Designing a minibinder against a DNA-binding response regulator

The target is a DNA-binding response regulator from Pseudomonadota.

Target sequence: MDVSATAPSDVTKVLIIDDDPIICAIATRILSEAGYDVICVANGEDAMDIAWYEAPDIVLLDCGLPGKPGMTLLNEFRASARFRAIPIVMMTSRRSQWSERIAREHGANAYIRKPFDARNLLIEVARVFSGL

Starting binder: MSDLVRIPLPNGGVIIMSREIRRRLIKEAIEESDYSPEEVERIERLVEEITGDKAAARLYIYIGKRLGLSAEQLIAALERIRRQ

Predicted starting complex, target first:
């Protein structure tokens, strides 16, 4: 019996970088119910340090982070030798300052709108994790 | 990282944030609650045990209402978190 609180887990871990606690709670519910382990970070300044400590398999990254733009953080992940290849799904509000094409050119693996449709979130996360 | 706190979510998982971000989110958590004064007091007590700051109850109530949780569902979730 796998117990995530007491033993090493082979469960896929998702890091969500978003300062909106409602988005964090919604995405956590969807992903946890599908069997993912989820941790959220509300501020971009600590995101890289937390990623080092938590060792996620997938990152969901908000485009509109206050203080540090999501594009800047995307570039930081891709410049890191450790995280260069990590799957990254960009998340955007209905109003975006940049296009999906630009994000992909900078190394994003996928791009979804907030608030999430549960099916679309799960499809995109599974797709980028599997490398397809 | 020394100034970071972990805020367990009522539906599982955790949000990591600075104390400054937590204070901002608590201030921004505006929700008219149908919870009774007794239920709010129970939530405040549980949140103080979990986080060390009963003011964070505002954030949990805000999240719980936006997730559609009753007061009893939120209290049950907080009790599970406390037992961890």
């Amino acid at each position: 019996m796998d117990v995530s609180a007491t033993a090493p887990s082979d469960v896929t871990k998702v890091l969500i970088i978003d300062d909106d606690p409602i988005i964090c709670a919604i995405a956590t519910r969807i992903l946890s119910e599908a069997g993912y382990d989820v941790i959220c970070v509300a501020n971009g300044e600590d995101a890289m340090d937390i990623a080092w400590y938590e060792a996620p398999d997938i990152v969901l990254l908000d485009c509109g982070l206050p203080g540090k733009p999501g594009m800047t953080l995307l570039n930081e992940f891709r410049a890191s030798a450790r995280f260069r290849a990590i799957p990254i799904v960009m998340m955007t509000s209905r109003r975006s300052q940049w296009s999906e094409r630009i994000a992909r050119e900078h190394g994003a693996n996928a791009y979804i709108r907030k608030p999430f449709d549960a099916r679309n979130l799960l499809i995109e996360v599974a797709r980028v994790f599997s490398g397809l | 990282m020394s100034d970071l706190v972990r805020i367990p979510l009522p539906n599982g998982g955790v949000i990591i944030m600075s104390r400054e971000i937590r204070r901002r989110l608590i201030k921004e958590a505006i929700e008219e609650s149908d919870y009774s004064p007794e239920e709010v007091e129970r939530i405040e007590r549980l949140v103080e045990e979990i986080t060390g700051d009963k003011a964070a109850a505002r954030l949990y109530i805000y999240i719980g209402k936006r997730l559609g949780l009753s007061a009893e569902q939120l209290i049950a979730a907080l009790e599970r978190i406390r037992r961890q």

All structures and binding effects here are predictions from modelled interfaces, not measurements.

1. Binder Ala55 has no steady contact, and Leu67 rests on target Ala25, both from helix 3. Is A55P/L67F predicted to impair binding? Yes, severely, and no reliable pose emerges. Proline may strain the helix, or phenylalanine may crowd the target.

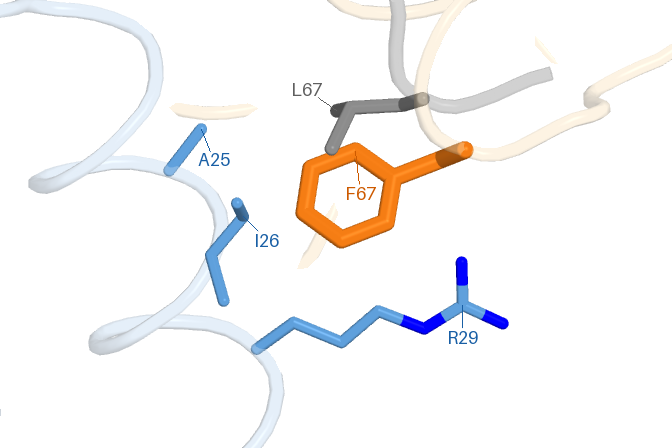
L67F near target Ala25, Ile26 and Arg29, with the old side chain gray, the new one orange and the target's residues blue. The close-ups each come from a single predicted structure, whose polar contacts are dashed; a bond that most other predictions lack is treated as absent in the text.

2. Binder Gly12 grazes target Thr28, and Arg24 forms a salt bridge with target Asp19. What is the predicted consequence of G12V/R24P? Greatly reduced binding, with no convincing placement. Proline cannot form that bridge and probably disrupts helix 1, though valine may also be responsible.

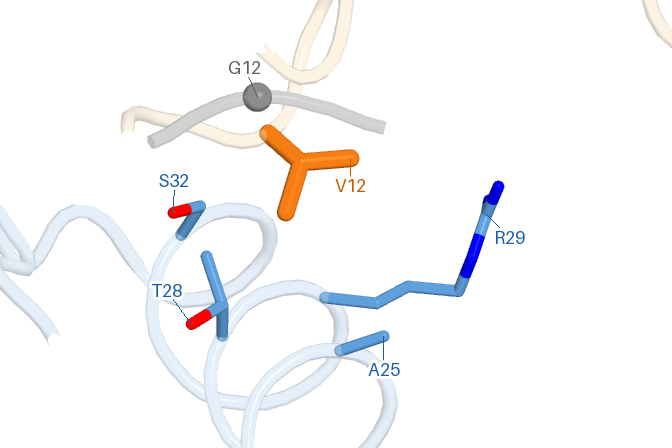
G12V near target Ala25, Thr28, Arg29 and Ser32.

3. Binder Ile15, on strand 2, lies against target Pro21, Cys24 and Cys40, while Met1 and Ala55 have no steady partners. Is M1N/I15L/A55G likely to make the binder stickier? No, likely less sticky. Asn1 hydrogen-bonds to target Asp46 and Leu15 adds Ala42, but binder Leu9 loses Ala25. Leucine may suit the strand less well, or glycine may loosen helix 3.

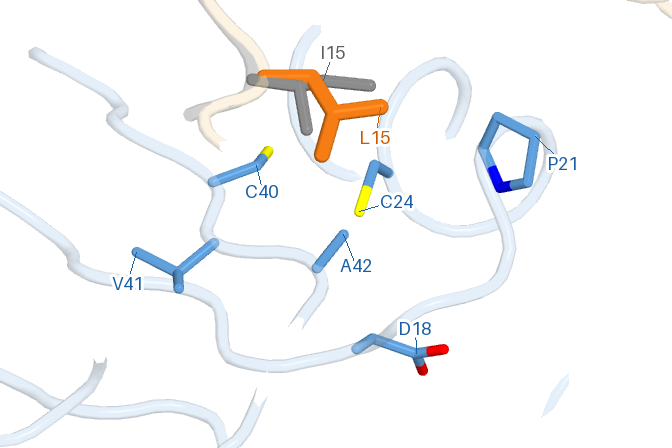
I15L near target Pro21, Cys24, Cys40 and Ala42.

4. Binder Leu4 touches target Asp46 and Ile50, Leu59 touches Pro21, and Ile63 touches Pro21 and Ile22. Does L4F/L59I/I63L leave predicted affinity intact? No, it drops sharply, and the pose becomes uncertain. All the swaps stay hydrophobic, so shape probably matters at one or more of these positions.

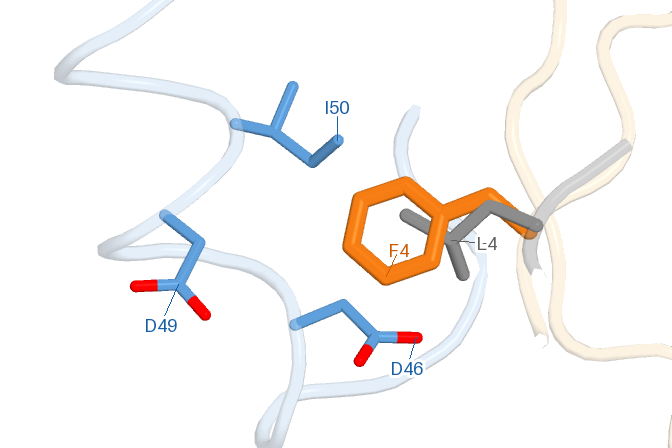
L4F near target Asp46, Asp49 and Ile50.

5. Binder Met1 makes no lasting contact. Up, down or flat: predicted binding after M1N alone? Up, making this variant the current lead. Asn1 has no steady partner either. Binder Ile15 gains target Ala42 and Leu9 loses Thr28, which does not explain the gain. The result suggests that I15L or A55G caused the loss in variant 3.

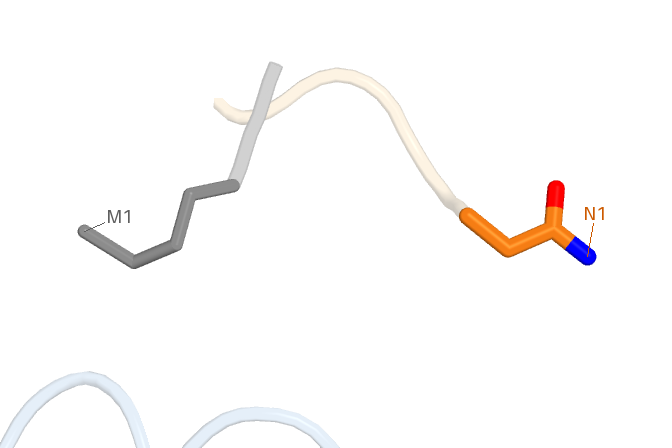
M1N, with the old binder laid onto the new pose and no target residue close enough to draw.

6. Binder Asn11, in a loop, hydrogen-bonds to the backbone of target Ala25, Leu25 skims Asp19 and Pro21, and Arg66 touches Ile22. Is N11F/L25Y/R66N predicted to impair binding? No, it improves binding and becomes the current lead. Phe11 lies against target Arg29, Tyr25 covers Asp19 and Pro21 and hydrogen-bonds to Asp19's backbone, and Asn66 keeps Ile22. Binder Leu67 also reaches Ile26, though some contacts elsewhere lapse. The rings plausibly bury more surface, but no swap earns the credit alone.

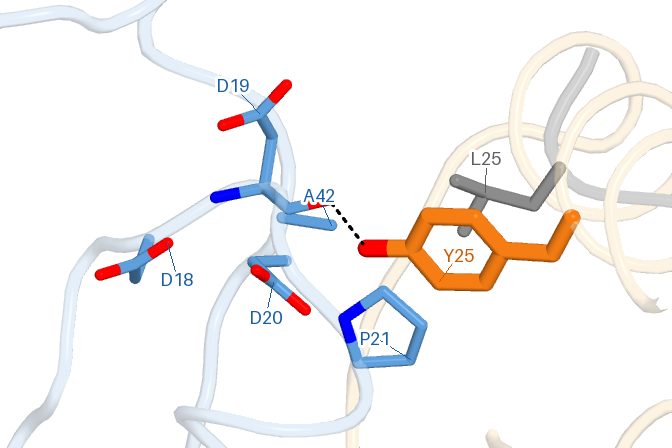
L25Y near target Asp19, Pro21 and Ala42.

7. Binder Leu9 contacts target Ala25 and Thr28, Phe11 contacts Arg29, and Leu67 contacts Ala25 and Ile26. What is L9M/F11L/L67I expected to do to binding? Reduce it. Met9 trades target Thr28 for Cys24, Leu11 still meets Arg29, and Ile67 loses Ile26. The missing ring or poorer coverage of this target helix could be the cause.

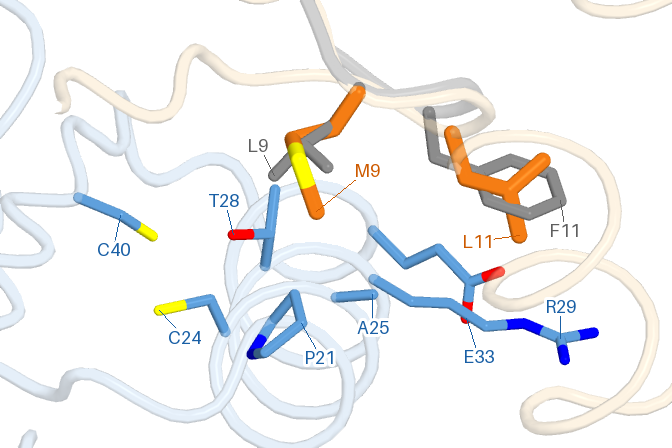
L9M and F11L near target Cys24, Ala25, Thr28 and Arg29.

8. Binder Ile15 sits against target Pro21, Cys24 and Cys40. Its neighbour Ile16 touches Ile39 and Ile50 and forms backbone hydrogen bonds with Cys40 and Ala42. Is I15K/I16A likely to make the binder stickier? No, likely far less sticky, with no dependable pose. Lysine would bring charge into a nonpolar patch, and alanine would remove bulk where the two chains pair strands.

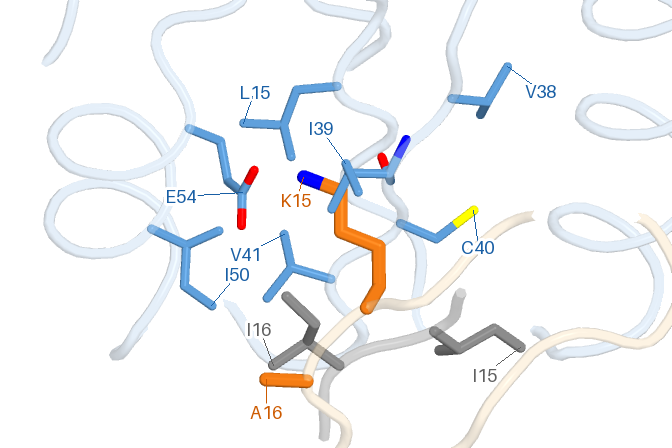
I15K and I16A, laid onto the earlier design's pose, near target Ile39, Cys40, Val41 and Ile50.

9. Binder Ile15 covers target Pro21, Cys24 and Cys40, Tyr62 leans on Ile22, and Leu69 brushes Arg29. Does I15T/Y62K/L69K leave predicted affinity intact? No, it falls steeply. Thr15 keeps only Cys40, while the lysines retain the old contacts. Binder Phe11 loses Arg29, and Leu67 loses Ala25 and its backbone hydrogen bond to Arg29. Threonine may be too small and polar, and Lys69 may repel the arginine.

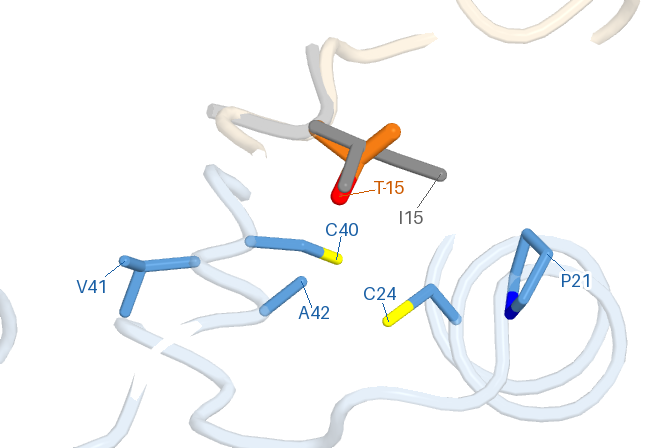
I15T near target Pro21, Cys24 and Cys40.

10. Binder Tyr25, on helix 1, covers target Asp19 and Pro21 and hydrogen-bonds to Asp19's backbone. Up, down or flat: predicted binding after Y25F? About flat, so the current lead keeps tyrosine. Phe25 loses the hydrogen bond but holds both neighbours and adds target Ala42, suggesting that the hydroxyl is dispensable.

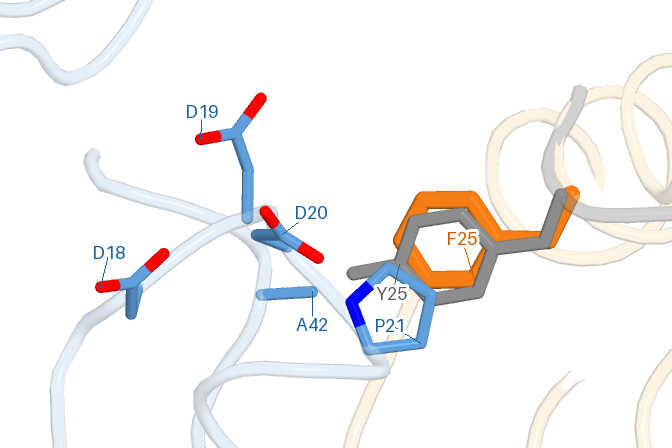
Y25F near target Asp19, Pro21 and Ala42.

11. Binder Phe11 lies along target Arg29. Is F11R predicted to impair binding? Yes, binding is impaired. Arg11 still touches Arg29, but a positive charge probably makes a poorer partner than an aromatic ring, which can stack against arginine. Leucine's showing in variant 7 also fits a preference for the ring.

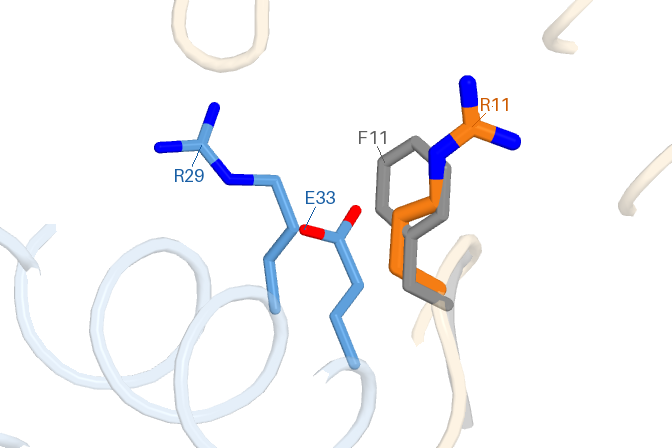
F11R near target Arg29 and Glu33.

12. Binder Leu4 meets target Asp46 and Ile50, Leu9 meets Ala25 and Thr28, and Tyr25 meets Asp19 and Pro21. What is the predicted consequence of L4E/L9F/Y25H? Much weaker binding. Glu4 puts a negative charge beside target Asp46, a plausible cause. Phe9 adds Cys24 and Cys40 but may crowd binder Ile15, which loses Pro21. His25 keeps the backbone hydrogen bond but covers less of Asp19.

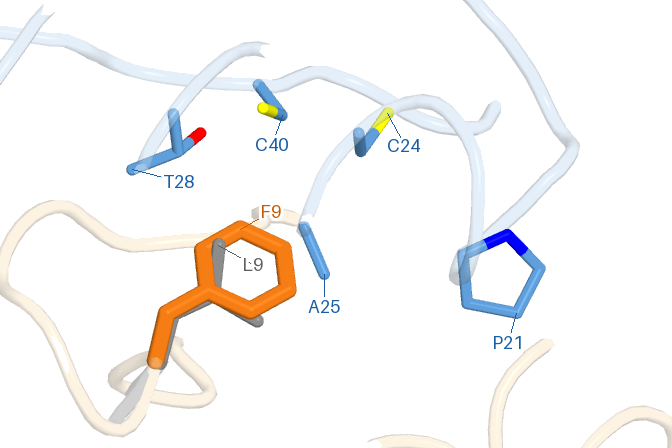
L9F near target Cys24, Ala25, Thr28 and Cys40.

13. Binder Ile21, on helix 1, touches target Ala42 and Asn43, while Ala77, on helix 4, has no steady contact. Is I21Q/A77K likely to make the binder stickier? Yes, likely stickier, and this variant becomes the current lead. Gln21 keeps only Ala42, which binder Tyr25 now also reaches, and Lys77 has no steady partner. These small shifts do not clearly explain the gain.

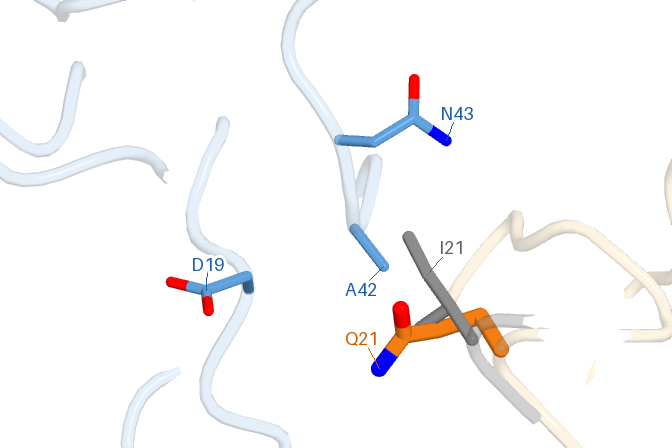
I21Q near target Asp19, Ala42 and Asn43.

14. Binder Ile16 contacts target Ile39 and Ile50, Tyr62 contacts Ile22, and Leu67 contacts Ala25 and Ile26. Does I16V/Y62F/L67H leave predicted affinity intact? No, it drops heavily, and the binder cannot be placed with confidence. Valine may underfill its site, or histidine may be too polar for its neighbours. The lost tyrosine hydroxyl cannot be ruled out.

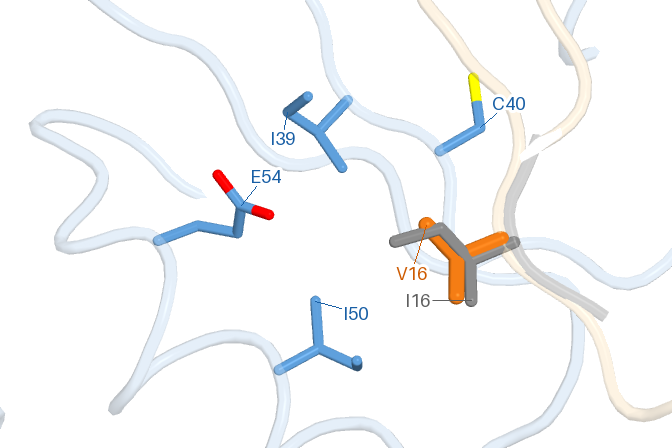
I16V near target Ile39, Cys40, Ile50 and Glu54.

15. Binder Lys54, in helix 3, has no steady target contact. Up, down or flat: predicted binding after K54P? Essentially flat, and the swap is not kept. Pro54 also stays clear of the target. It lies near the start of the helix, where proline is often tolerated.

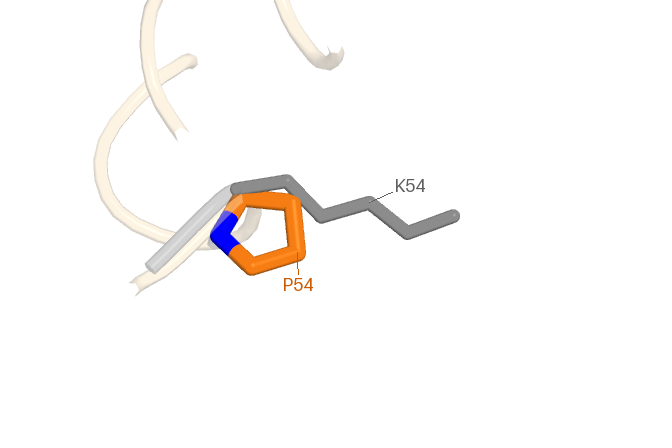
K54P, with no target residue close enough to draw.

16. Binder Ile63 only grazes target Ile22 and Ala25 in the current lead. Is I63Y predicted to impair binding? Yes, severely. Tyr63 presses against target Pro21 and Ile22, binder Leu59 loses Pro21, and binder Val14 gains a backbone hydrogen bond with Val38. The large ring probably shifts the fit, so added contacts need not mean a better interface.

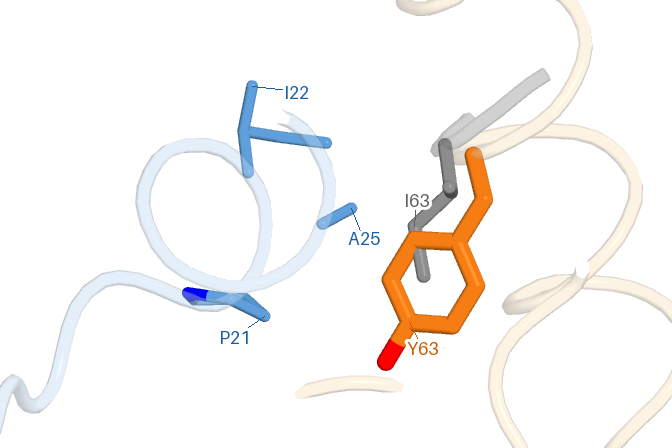
I63Y near target Pro21, Ile22 and Ala25.

The best design is variant 13, which carries M1N/N11F/I21Q/L25Y/R66N/A77K. Its interface is modelled with confidence, and it is predicted to bind far better than the starting binder.

Final binder: NSDLVRIPLPFGGVIIMSREQRRRYIKEAIEESDYSPEEVERIERLVEEITGDKAAARLYIYIGKNLGLSAEQLIAKLERIRRQ

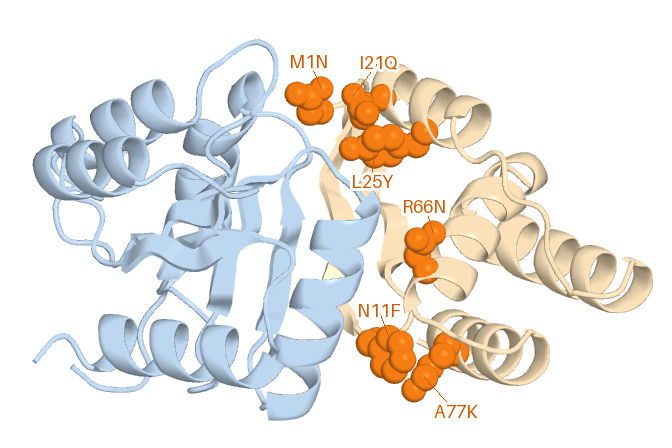
The final complex, with the target pale blue, the binder pale orange and the side chains that differ from the start as orange spheres.

The predictions favor a binder strand whose backbone pairs with target Cys40 and Ala42 through Val14 and Ile16. Binder Ile15 fills the nonpolar patch at target Pro21, Cys24 and Cys40, and Ile16 covers Ile39 and Ile50. Every variant replacing either isoleucine fares worse, though always with other swaps present. Nearby, binder Leu4 sits by target Asp46, and Arg6 forms a salt bridge with Glu54.

Along the target helix from Pro21 to Arg29, the predictions favor aliphatic side chains at binder positions 9, 59, 63 and 67, with Tyr62 and Asn66 against Ile22. They also favor phenylalanine at binder position 11, against target Arg29, and either tyrosine or phenylalanine at 25, over Pro21.

The clearest things to avoid are arginine at binder position 11 and tyrosine at 63. Combined swaps also caution, less certainly, against an acid beside target Asp46, polar or smaller side chains at binder positions 15 and 16, and proline within helix 1.